Scientist: The target is a NIPSNAP domain-containing protein from Actinomycetes: MTAYELRIYEAATGKMALLKDALRELAAPLMAEYGMRIAGLWSTTDDRVLYWVVEHHGTGDPDANWHGFHEDPRWTKGLAERTKGDSFVAGTQSIPLAGVAGFPPW

The starting nanobody, numbered sequentially along its chain, is: DVQLVESGGGVVQPGGSLRLSCVASGYNFRFYDDGWYRQAPGKEREKVAHISTSGRTIYADSAKGRFTISRDESKNTVYLQMNSLRPEDTAAYYCRAYDGMDILSYWGQGTLVTVSS

This is the structural model for those sequences.
Amino acid sequence: MTAYELRIYEAATGKMALLKDALRELAAPLMAEYGMRIAGLWSTTDDRVLYWVVEHHGTGDPDANWHGFHEDPRWTKGLAERTKGDSFVAGTQSIPLAGVAGFPPW
Amino acid sequence: DVQLVESGGGVVQPGGSLRLSCVASGYNFRFYDDGWYRQAPGKEREKVAHISTSGRTIYADSAKGRFTISRDESKNTVYLQMNSLRPEDTAAYYCRAYDGMDILSYWGQGTLVTVSS
């Protein structure tokens, strides 16, 4: 069963471009190996907050998918190399989503 | 003003038990996974236990069968119940909160556990 979640990332000051690059170049390919796909990613018009939707497929267990992902050295070391100790985000939220009948599930 | 405050450390004899607590404030507790880590003198910090927002738990081999991680969302608190303690468990114990992706995390100040006769 496919599960969805909305993730809301407040970018740290001056880090939005680096955050987008890390998600595009490092996170997205690795997420695919853990049953996750970025279904959509938007920034607010002031470019301070990312709203993005993750699709969890296969077993559809978001906890297991994220646990595998964040324990992978490719993520942990790759992120550390990019951030160099300065986090790209100042705040995060995750909100589970359900499809609404009569609308595309995209 | 994010804070993670550990308590419950102390001195205990081998075979004894301790329960560590970590009270969280300044962020939405329900959106973050929690972990307990420890660092013995001269050693690198290591993960001991993990609990996800849905309650799924994972333990280091050194902790399996002896330690239990749990959460109480109503108190914004994560616990580590440590049983059958050994001298090798002597360390500073730290709680950590991190989002599922582990792109953002917070650490507590640590609480000391000493296991000696």

How does it sit?

Colleague: Every structure and binding effect here is a computed prediction, with no experiment behind it. In CDR3, Met101 and Ile103 nestle among hydrophobic target residues, including Tyr9 and Trp75, while Asp99 pairs with the target's Arg7. CDR1 meets a target strand at Thr92 and Gln93, and CDR2 faces the target's Asp61, Asp63 and His67.

Scientist: What does Ile103→Leu do in the binder?

Colleague: It ranks far lower. Isoleucine fits against the target's Tyr9, Trp75, Leu79 and Val89, whereas the leucine variant has no reliable pose. Both are hydrophobic but branch differently, so shape probably matters here.

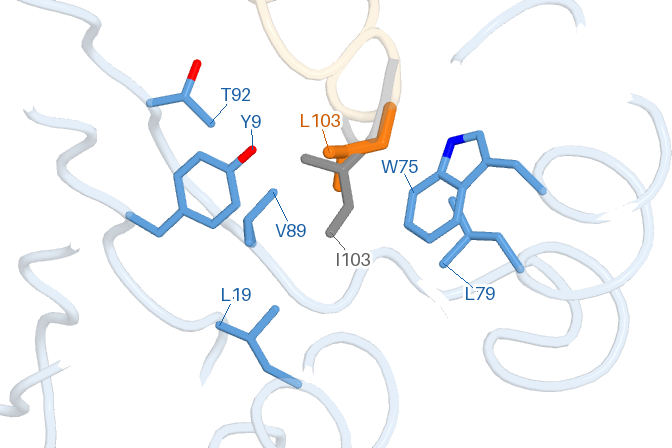
Ile103→Leu overlaid on the earlier pose near Tyr9, Trp75, Leu79 and Val89, with the old side chain gray, the new one orange and target residues blue. These views use one predicted model apiece and draw its polar contacts as dashes; the discussion ignores those that don't recur across predictions.

Scientist: And Tyr32→Leu, in CDR1?

Colleague: That is expected to hurt. Tyrosine hydrogen-bonds to the target's Thr92, including its backbone. Leucine's side chain cannot form such bonds, which may be why its placement is uncertain.

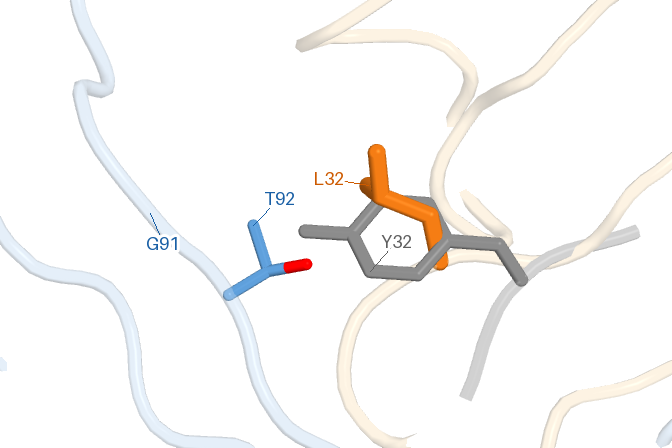
Tyr32→Leu beside the target's Gly91 and Thr92.

Scientist: How about Tyr98→Phe?

Colleague: It scores above the starting design and becomes the parent sequence. Either ring rests against the target's His70, so the hydroxyl seems dispensable, though the contacts don't explain the gain.

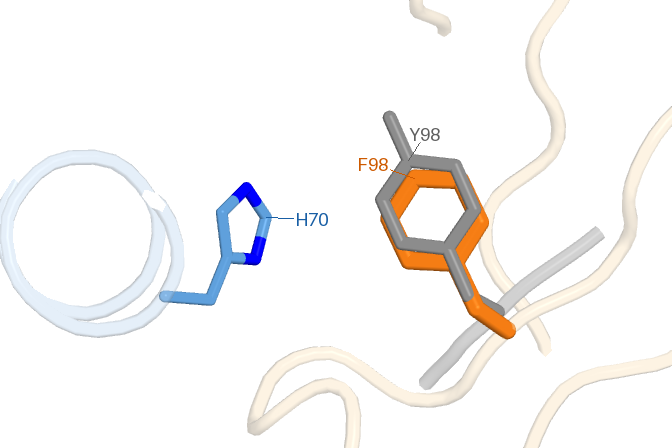
Tyr98→Phe beside the target's His70.

Scientist: What happens with Ser54→Arg/Arg56→Tyr, in CDR2?

Colleague: The modelled interface improves, and both are carried forward. At 54, a hydrogen bond to the target's Asp63 becomes a salt bridge. At 56, tyrosine gives up the bridge to the target's Asp61 and lies against Asp63 and Ala64. The binder's Tyr32 also loses one bond to the target's Thr92. Arg54 plausibly suits this acidic patch, but neither substitution can be credited alone.

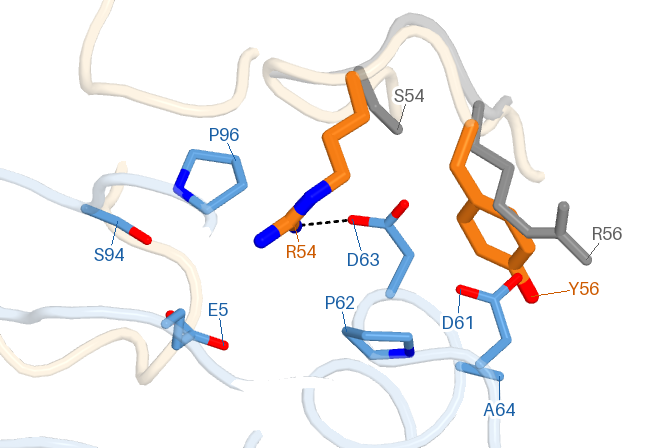
Ser54→Arg/Arg56→Tyr near the target's Glu5, Asp61, Asp63 and Ala64.

Scientist: And Phe31→Pro/Tyr56→His/Asp102→Lys?

Colleague: It is much less likely to bind, by the model, and has no dependable pose. In the parent sequence, Phe31 touches the target's Gln93, Tyr56 its Asp63 and Ala64, and Asp102 its His70. Proline could distort CDR1, and lysine reverses a charge, but their effects are entangled.

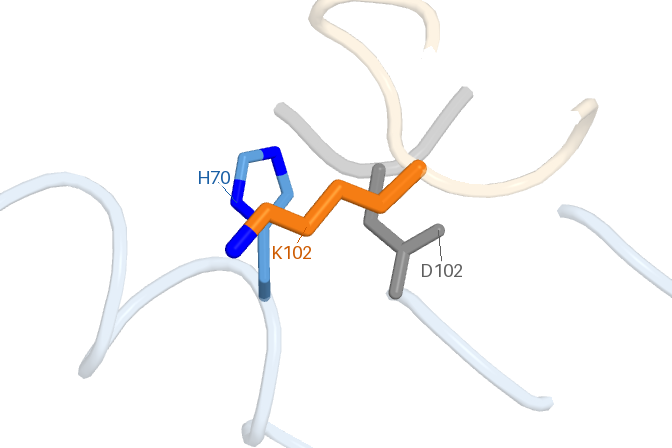
Asp102→Lys beside the target's His70.

Scientist: What about Phe31→Asn/Asp99→Leu/Leu104→Asn?

Colleague: It scores far below the parent sequence, with no settled placement. Leucine cannot reproduce Asp99's salt bridge to the target's Arg7 or hydrogen bond to its Tyr9. The asparagines also put polar groups where Phe31 meets the target's Gln93 and Leu104 covers its Val89, Gly91 and Thr92. Any of these could contribute.

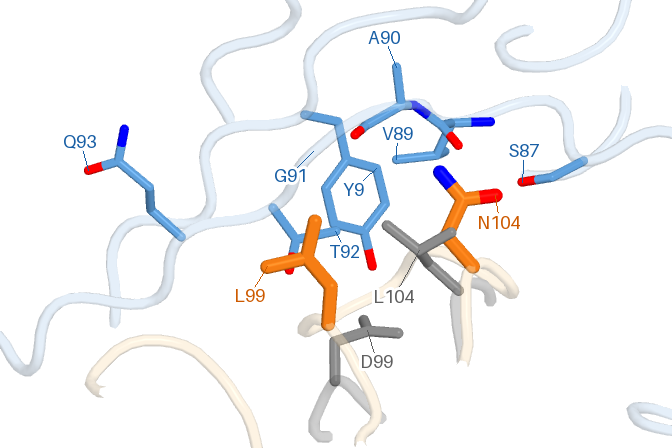
Asp99→Leu/Leu104→Asn overlaid on the earlier pose near the target's Tyr9, Val89, Gly91 and Thr92.

Scientist: How does Tyr56→His fare alone?

Colleague: It ranks about level, so tyrosine stays. Histidine keeps contact with the target's Asp63 but not Ala64. The binder's Tyr32 regains its bond to the target's Thr92, and Arg54 reaches the target's Pro62. The earlier drop therefore probably involved Phe31→Pro or Asp102→Lys.

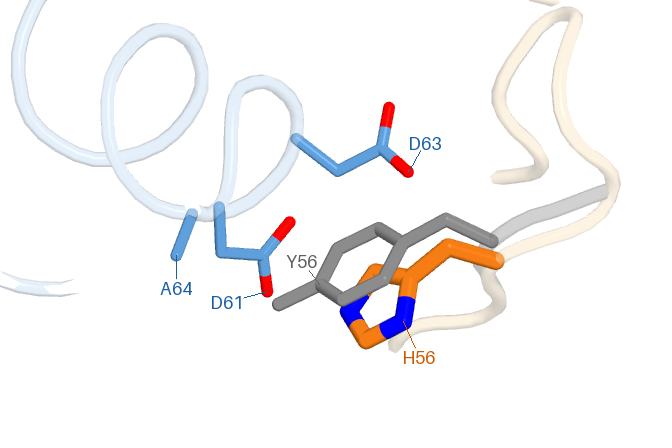
Tyr56→His near the target's Asp61, Asp63 and Ala64.

Scientist: And Tyr56→Leu?

Colleague: It is expected to make little difference, and the parent sequence stands. Leucine also leans on the target's Asp63 and leaves Ala64, suggesting that this position needs no aromatic ring.

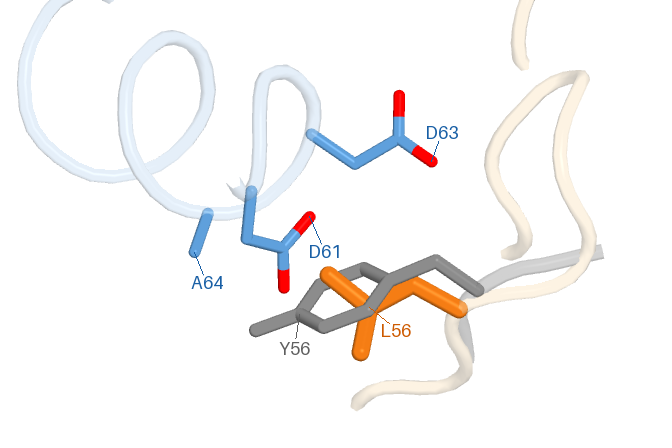
Tyr56→Leu near the target's Asp61, Asp63 and Ala64.

Scientist: What does Arg54→Ser/Phe98→Tyr/Ile103→Leu give?

Colleague: It ranks far lower, without a trustworthy pose. Serine cannot keep the salt bridge to the target's Asp63, and tyrosine undoes the earlier gain beside its His70. Both occur in the starting design, however, so I suspect Leu103, which causes a large drop by itself.

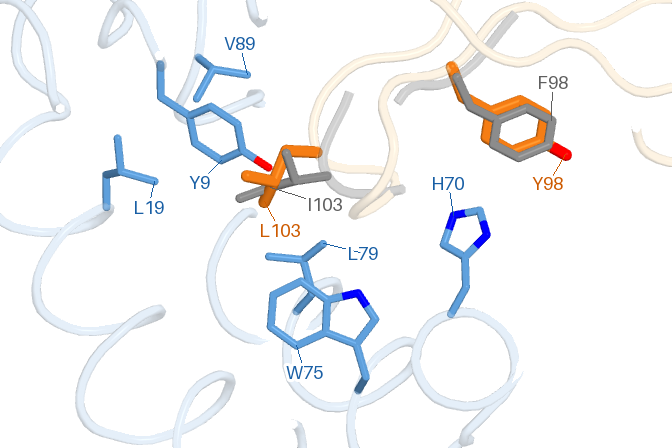
Phe98→Tyr/Ile103→Leu near the target's Tyr9, His70, Trp75, Leu79 and Val89.

Scientist: And Asp99→Gln/Gly100→Tyr?

Colleague: The modelled interface deteriorates sharply, leaving no clear pose. Glutamine removes the charge facing the target's Arg7. Tyrosine may crowd the spot where glycine's backbone bonds to the target's His70. This variant cannot separate the two effects.

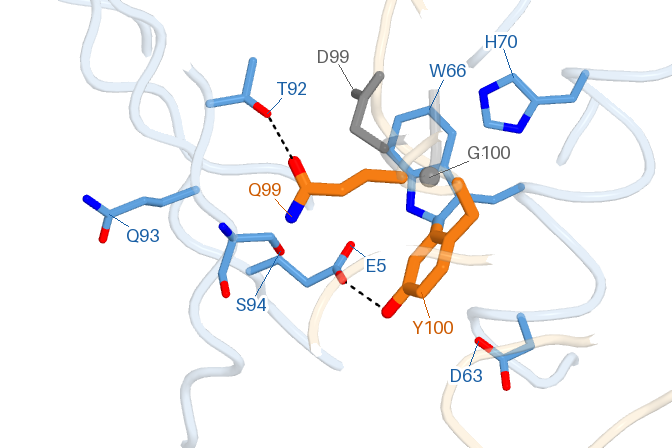
Asp99→Gln/Gly100→Tyr near the target's Trp66, His70 and Thr92.

Scientist: What about Asp99→Thr?

Colleague: That is expected to hurt badly. Aspartate engages the target's Arg7, Tyr9 and Thr92, while the threonine variant cannot be placed with confidence. Threonine is small and polar but neutral, which suggests the negative charge matters.

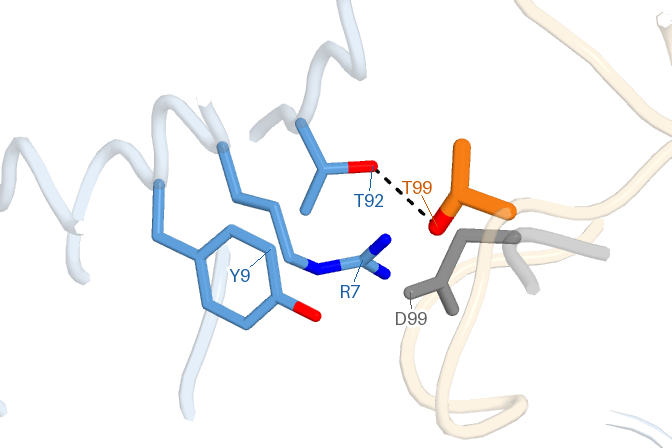
Asp99→Thr beside the target's Arg7, Tyr9 and Thr92.

Scientist: How does Tyr32→Lys/His50→Met/Tyr106→Phe compare?

Colleague: It scores below the parent sequence. Lys32 keeps the bond to the target's Thr92 backbone, but neighbouring Phe31 leaves the target's Gln93. Position 50 goes from grazing the target's His67 and His70 to grazing only His70, and 106 loses a faint contact with its Ala90. The binder's Arg54 gains the target's Pro62. No single cause stands out.

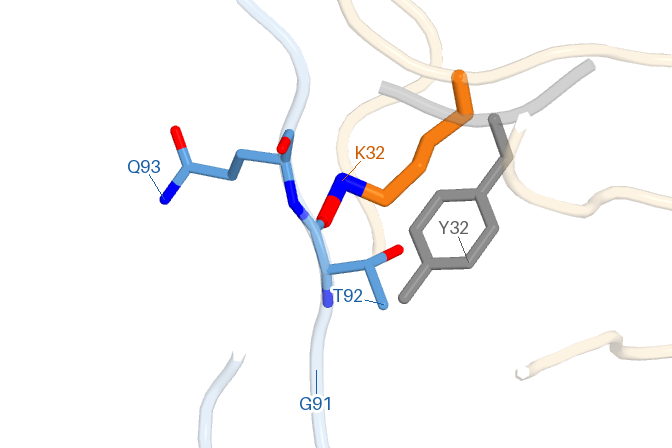
Tyr32→Lys beside the target's Gly91, Thr92 and Gln93.

Scientist: And Asp102→Glu?

Colleague: It is far less likely to bind, by the model. Glutamate still touches the target's His70 and adds a hydrogen bond to it, and the binder's Ile103 gains a backbone bond to the target's Ser87. But the longer side chain brings its charge near the target's Glu71, and the binder's Phe98 comes off His70. Repulsion and lost packing may outweigh the new bonds.

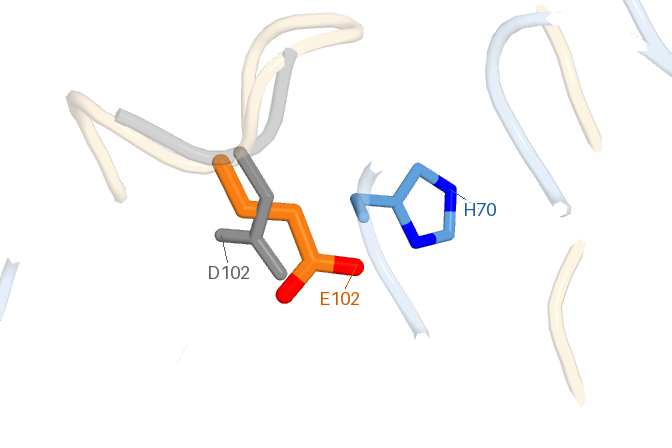
Asp102→Glu beside the target's His70.

Scientist: What does Ile58→Tyr do?

Colleague: It ranks higher and joins the parent sequence. Like isoleucine, tyrosine lies against the target's His67, and a flat ring may suit that histidine better. The binder's His50 now presses on His67 too, Tyr56 hydrogen-bonds to it, and framework Lys47 bonds to the target's His70. Leu104 loses touch with the target's Thr92.

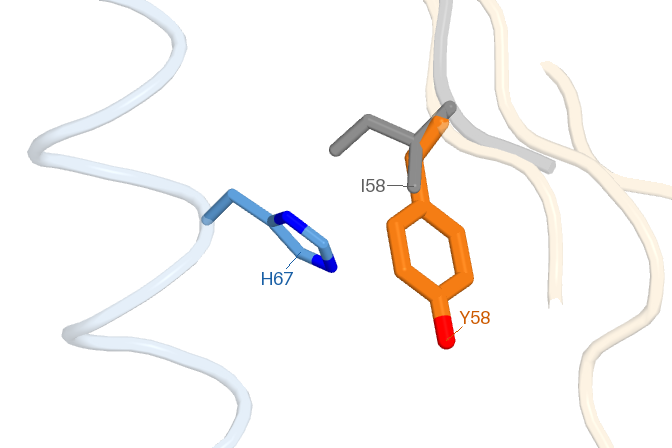
Ile58→Tyr beside the target's His67.

Scientist: How about Ser52→Lys?

Colleague: The modelled interface deteriorates. Serine hydrogen-bonds to the target's Asp63. Lysine loses that bond, stretches along the target's Trp66 and His67, and bonds to His70. The binder's Arg54 gains contacts with the target's Pro62 and Asp63 but loses a salt bridge to Glu5, while Lys47 and Tyr56 lose their bonds to the target histidines. The long side chain appears to disturb its neighbours.

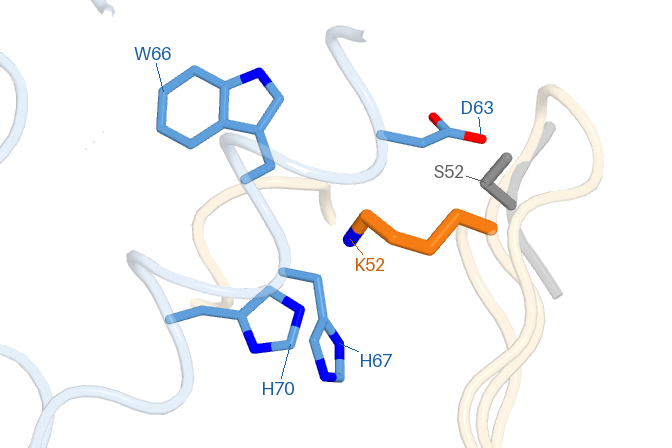
Ser52→Lys among the target's Asp63, Trp66, His67 and His70.

Scientist: And Ile103→Phe?

Colleague: It scores far below the parent sequence. The ring keeps isoleucine's partners and adds the target's Leu19, Ala22, Leu23 and Phe88, with a backbone bond to Phe88. Despite other gains at the binder's Tyr58 and Asp99, its His50, Ser52 and Tyr56 each lose packing. The extra bulk may shift how the nanobody sits.

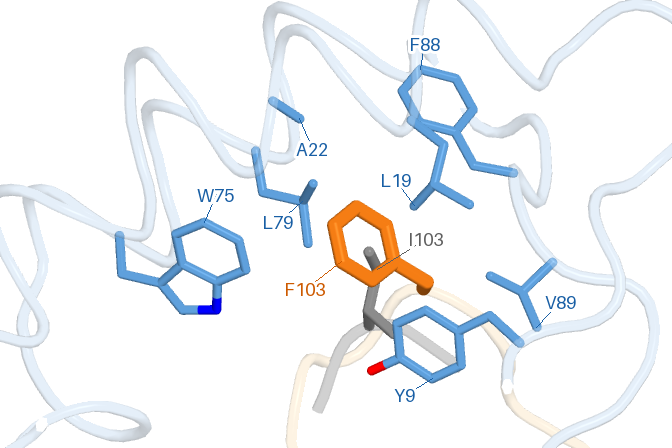
Ile103→Phe among the target's Tyr9, Leu19, Trp75, Leu79 and Phe88.

Scientist: What happens with His50→Gln/Asp99→Phe?

Colleague: It ranks much lower, and its pose is unresolved. Glutamine replaces a ring lying against the target's His67, and phenylalanine cannot pair with the target's Arg7. Every variant lacking Asp99 drops steeply, though position 50 could contribute here.

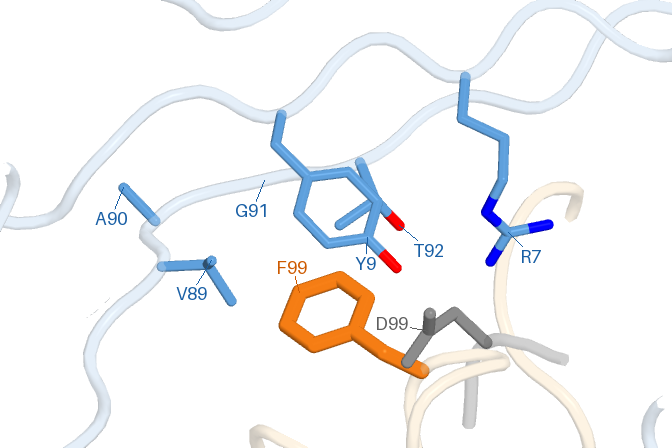
Asp99→Phe near the target's Arg7, Tyr9 and Thr92.

Scientist: And Tyr56→Lys/Tyr58→Phe/Gly100→Ser?

Colleague: It is more likely to bind, by the model, and becomes the parent sequence. Lys56 trades contacts with the target's Ala64 and His67 for a salt bridge to Asp61. Phe58 stays on the target's His67 and adds Asp63. Ser100 retains the backbone bond to the target's His70, gains a hydrogen bond to Arg7 and touches Trp66.

The binder's Tyr32 swaps packing for another bond at the target's Thr92, and Leu104 returns there, while His50 and Phe98 lose their histidine contacts. The new polar pairings plausibly help, but no substitution is isolated.

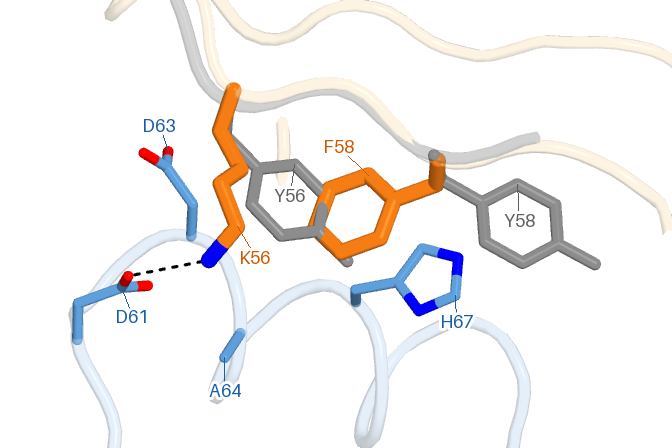
Tyr56→Lys/Tyr58→Phe near the target's Asp61, Asp63, Ala64 and His67.

Scientist: What does Ile103→Phe do in this background?

Colleague: It is expected to hurt greatly. The ring adds the target's Leu19 and Phe88, and the backbone bonds to Ser87. The binder's Tyr32, His50 and Phe98 recover packing, but Tyr32 loses its bonds to the target's Thr92, and Ser100 its bond to the target's His70. Again, bulk here seems to disturb contacts elsewhere.

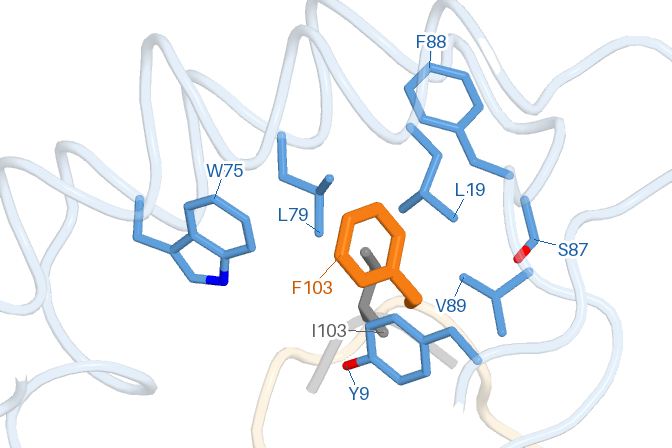
Ile103→Phe among the target's Tyr9, Leu19, Trp75, Ser87 and Phe88.

Scientist: Which design comes out best overall?

Colleague: The one carrying Ser54→Arg/Arg56→Lys/Ile58→Phe/Tyr98→Phe/Gly100→Ser. It ranks far above the start, with a confidently predicted interface, and reads: DVQLVESGGGVVQPGGSLRLSCVASGYNFRFYDDGWYRQAPGKEREKVAHISTRGKTFYADSAKGRFTISRDESKNTVYLQMNSLRPEDTAAYYCRAFDSMDILSYWGQGTLVTVSS

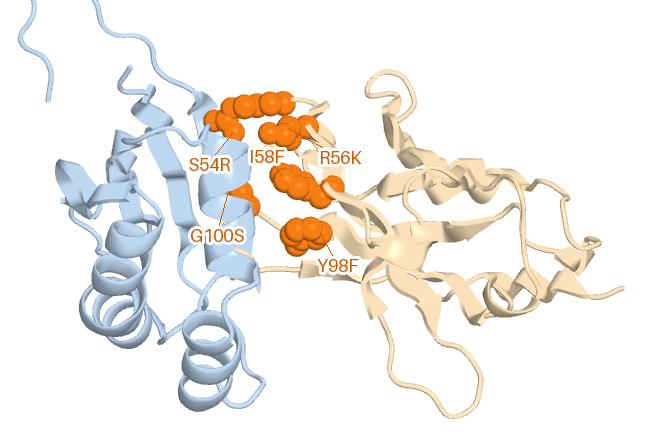
The final complex, with the target pale blue, the binder pale orange and side chains that differ from the start as orange spheres.

Scientist: So what does this target want from a binder?

Colleague: The predictions favor a closely fitted CDR3, with Asp99 against the target's Arg7 and Tyr9, a small residue at 100, and Ile103 in the hydrophobic pocket. Met101 and Leu104 supply further packing, though Met101 is never varied and Leu104 never alone. Position 98 prefers phenylalanine to tyrosine, and Tyr32 holds the target's strand at Thr92.

In CDR2, they favor a small hydrogen-bonding residue at 52, an aromatic ring at 58 against the target's His67, and positive charge facing its Glu5, Asp61 and Asp63. Arg54 and Lys56 supply that charge, though 56 tolerates several side chains.

They disfavor neutralizing position 99, putting leucine or phenylalanine at 103, placing leucine at 32 or lysine at 52, and extending the acid at 102 toward the target's Glu71. Extra contacts at one position can come with a worse predicted fit overall.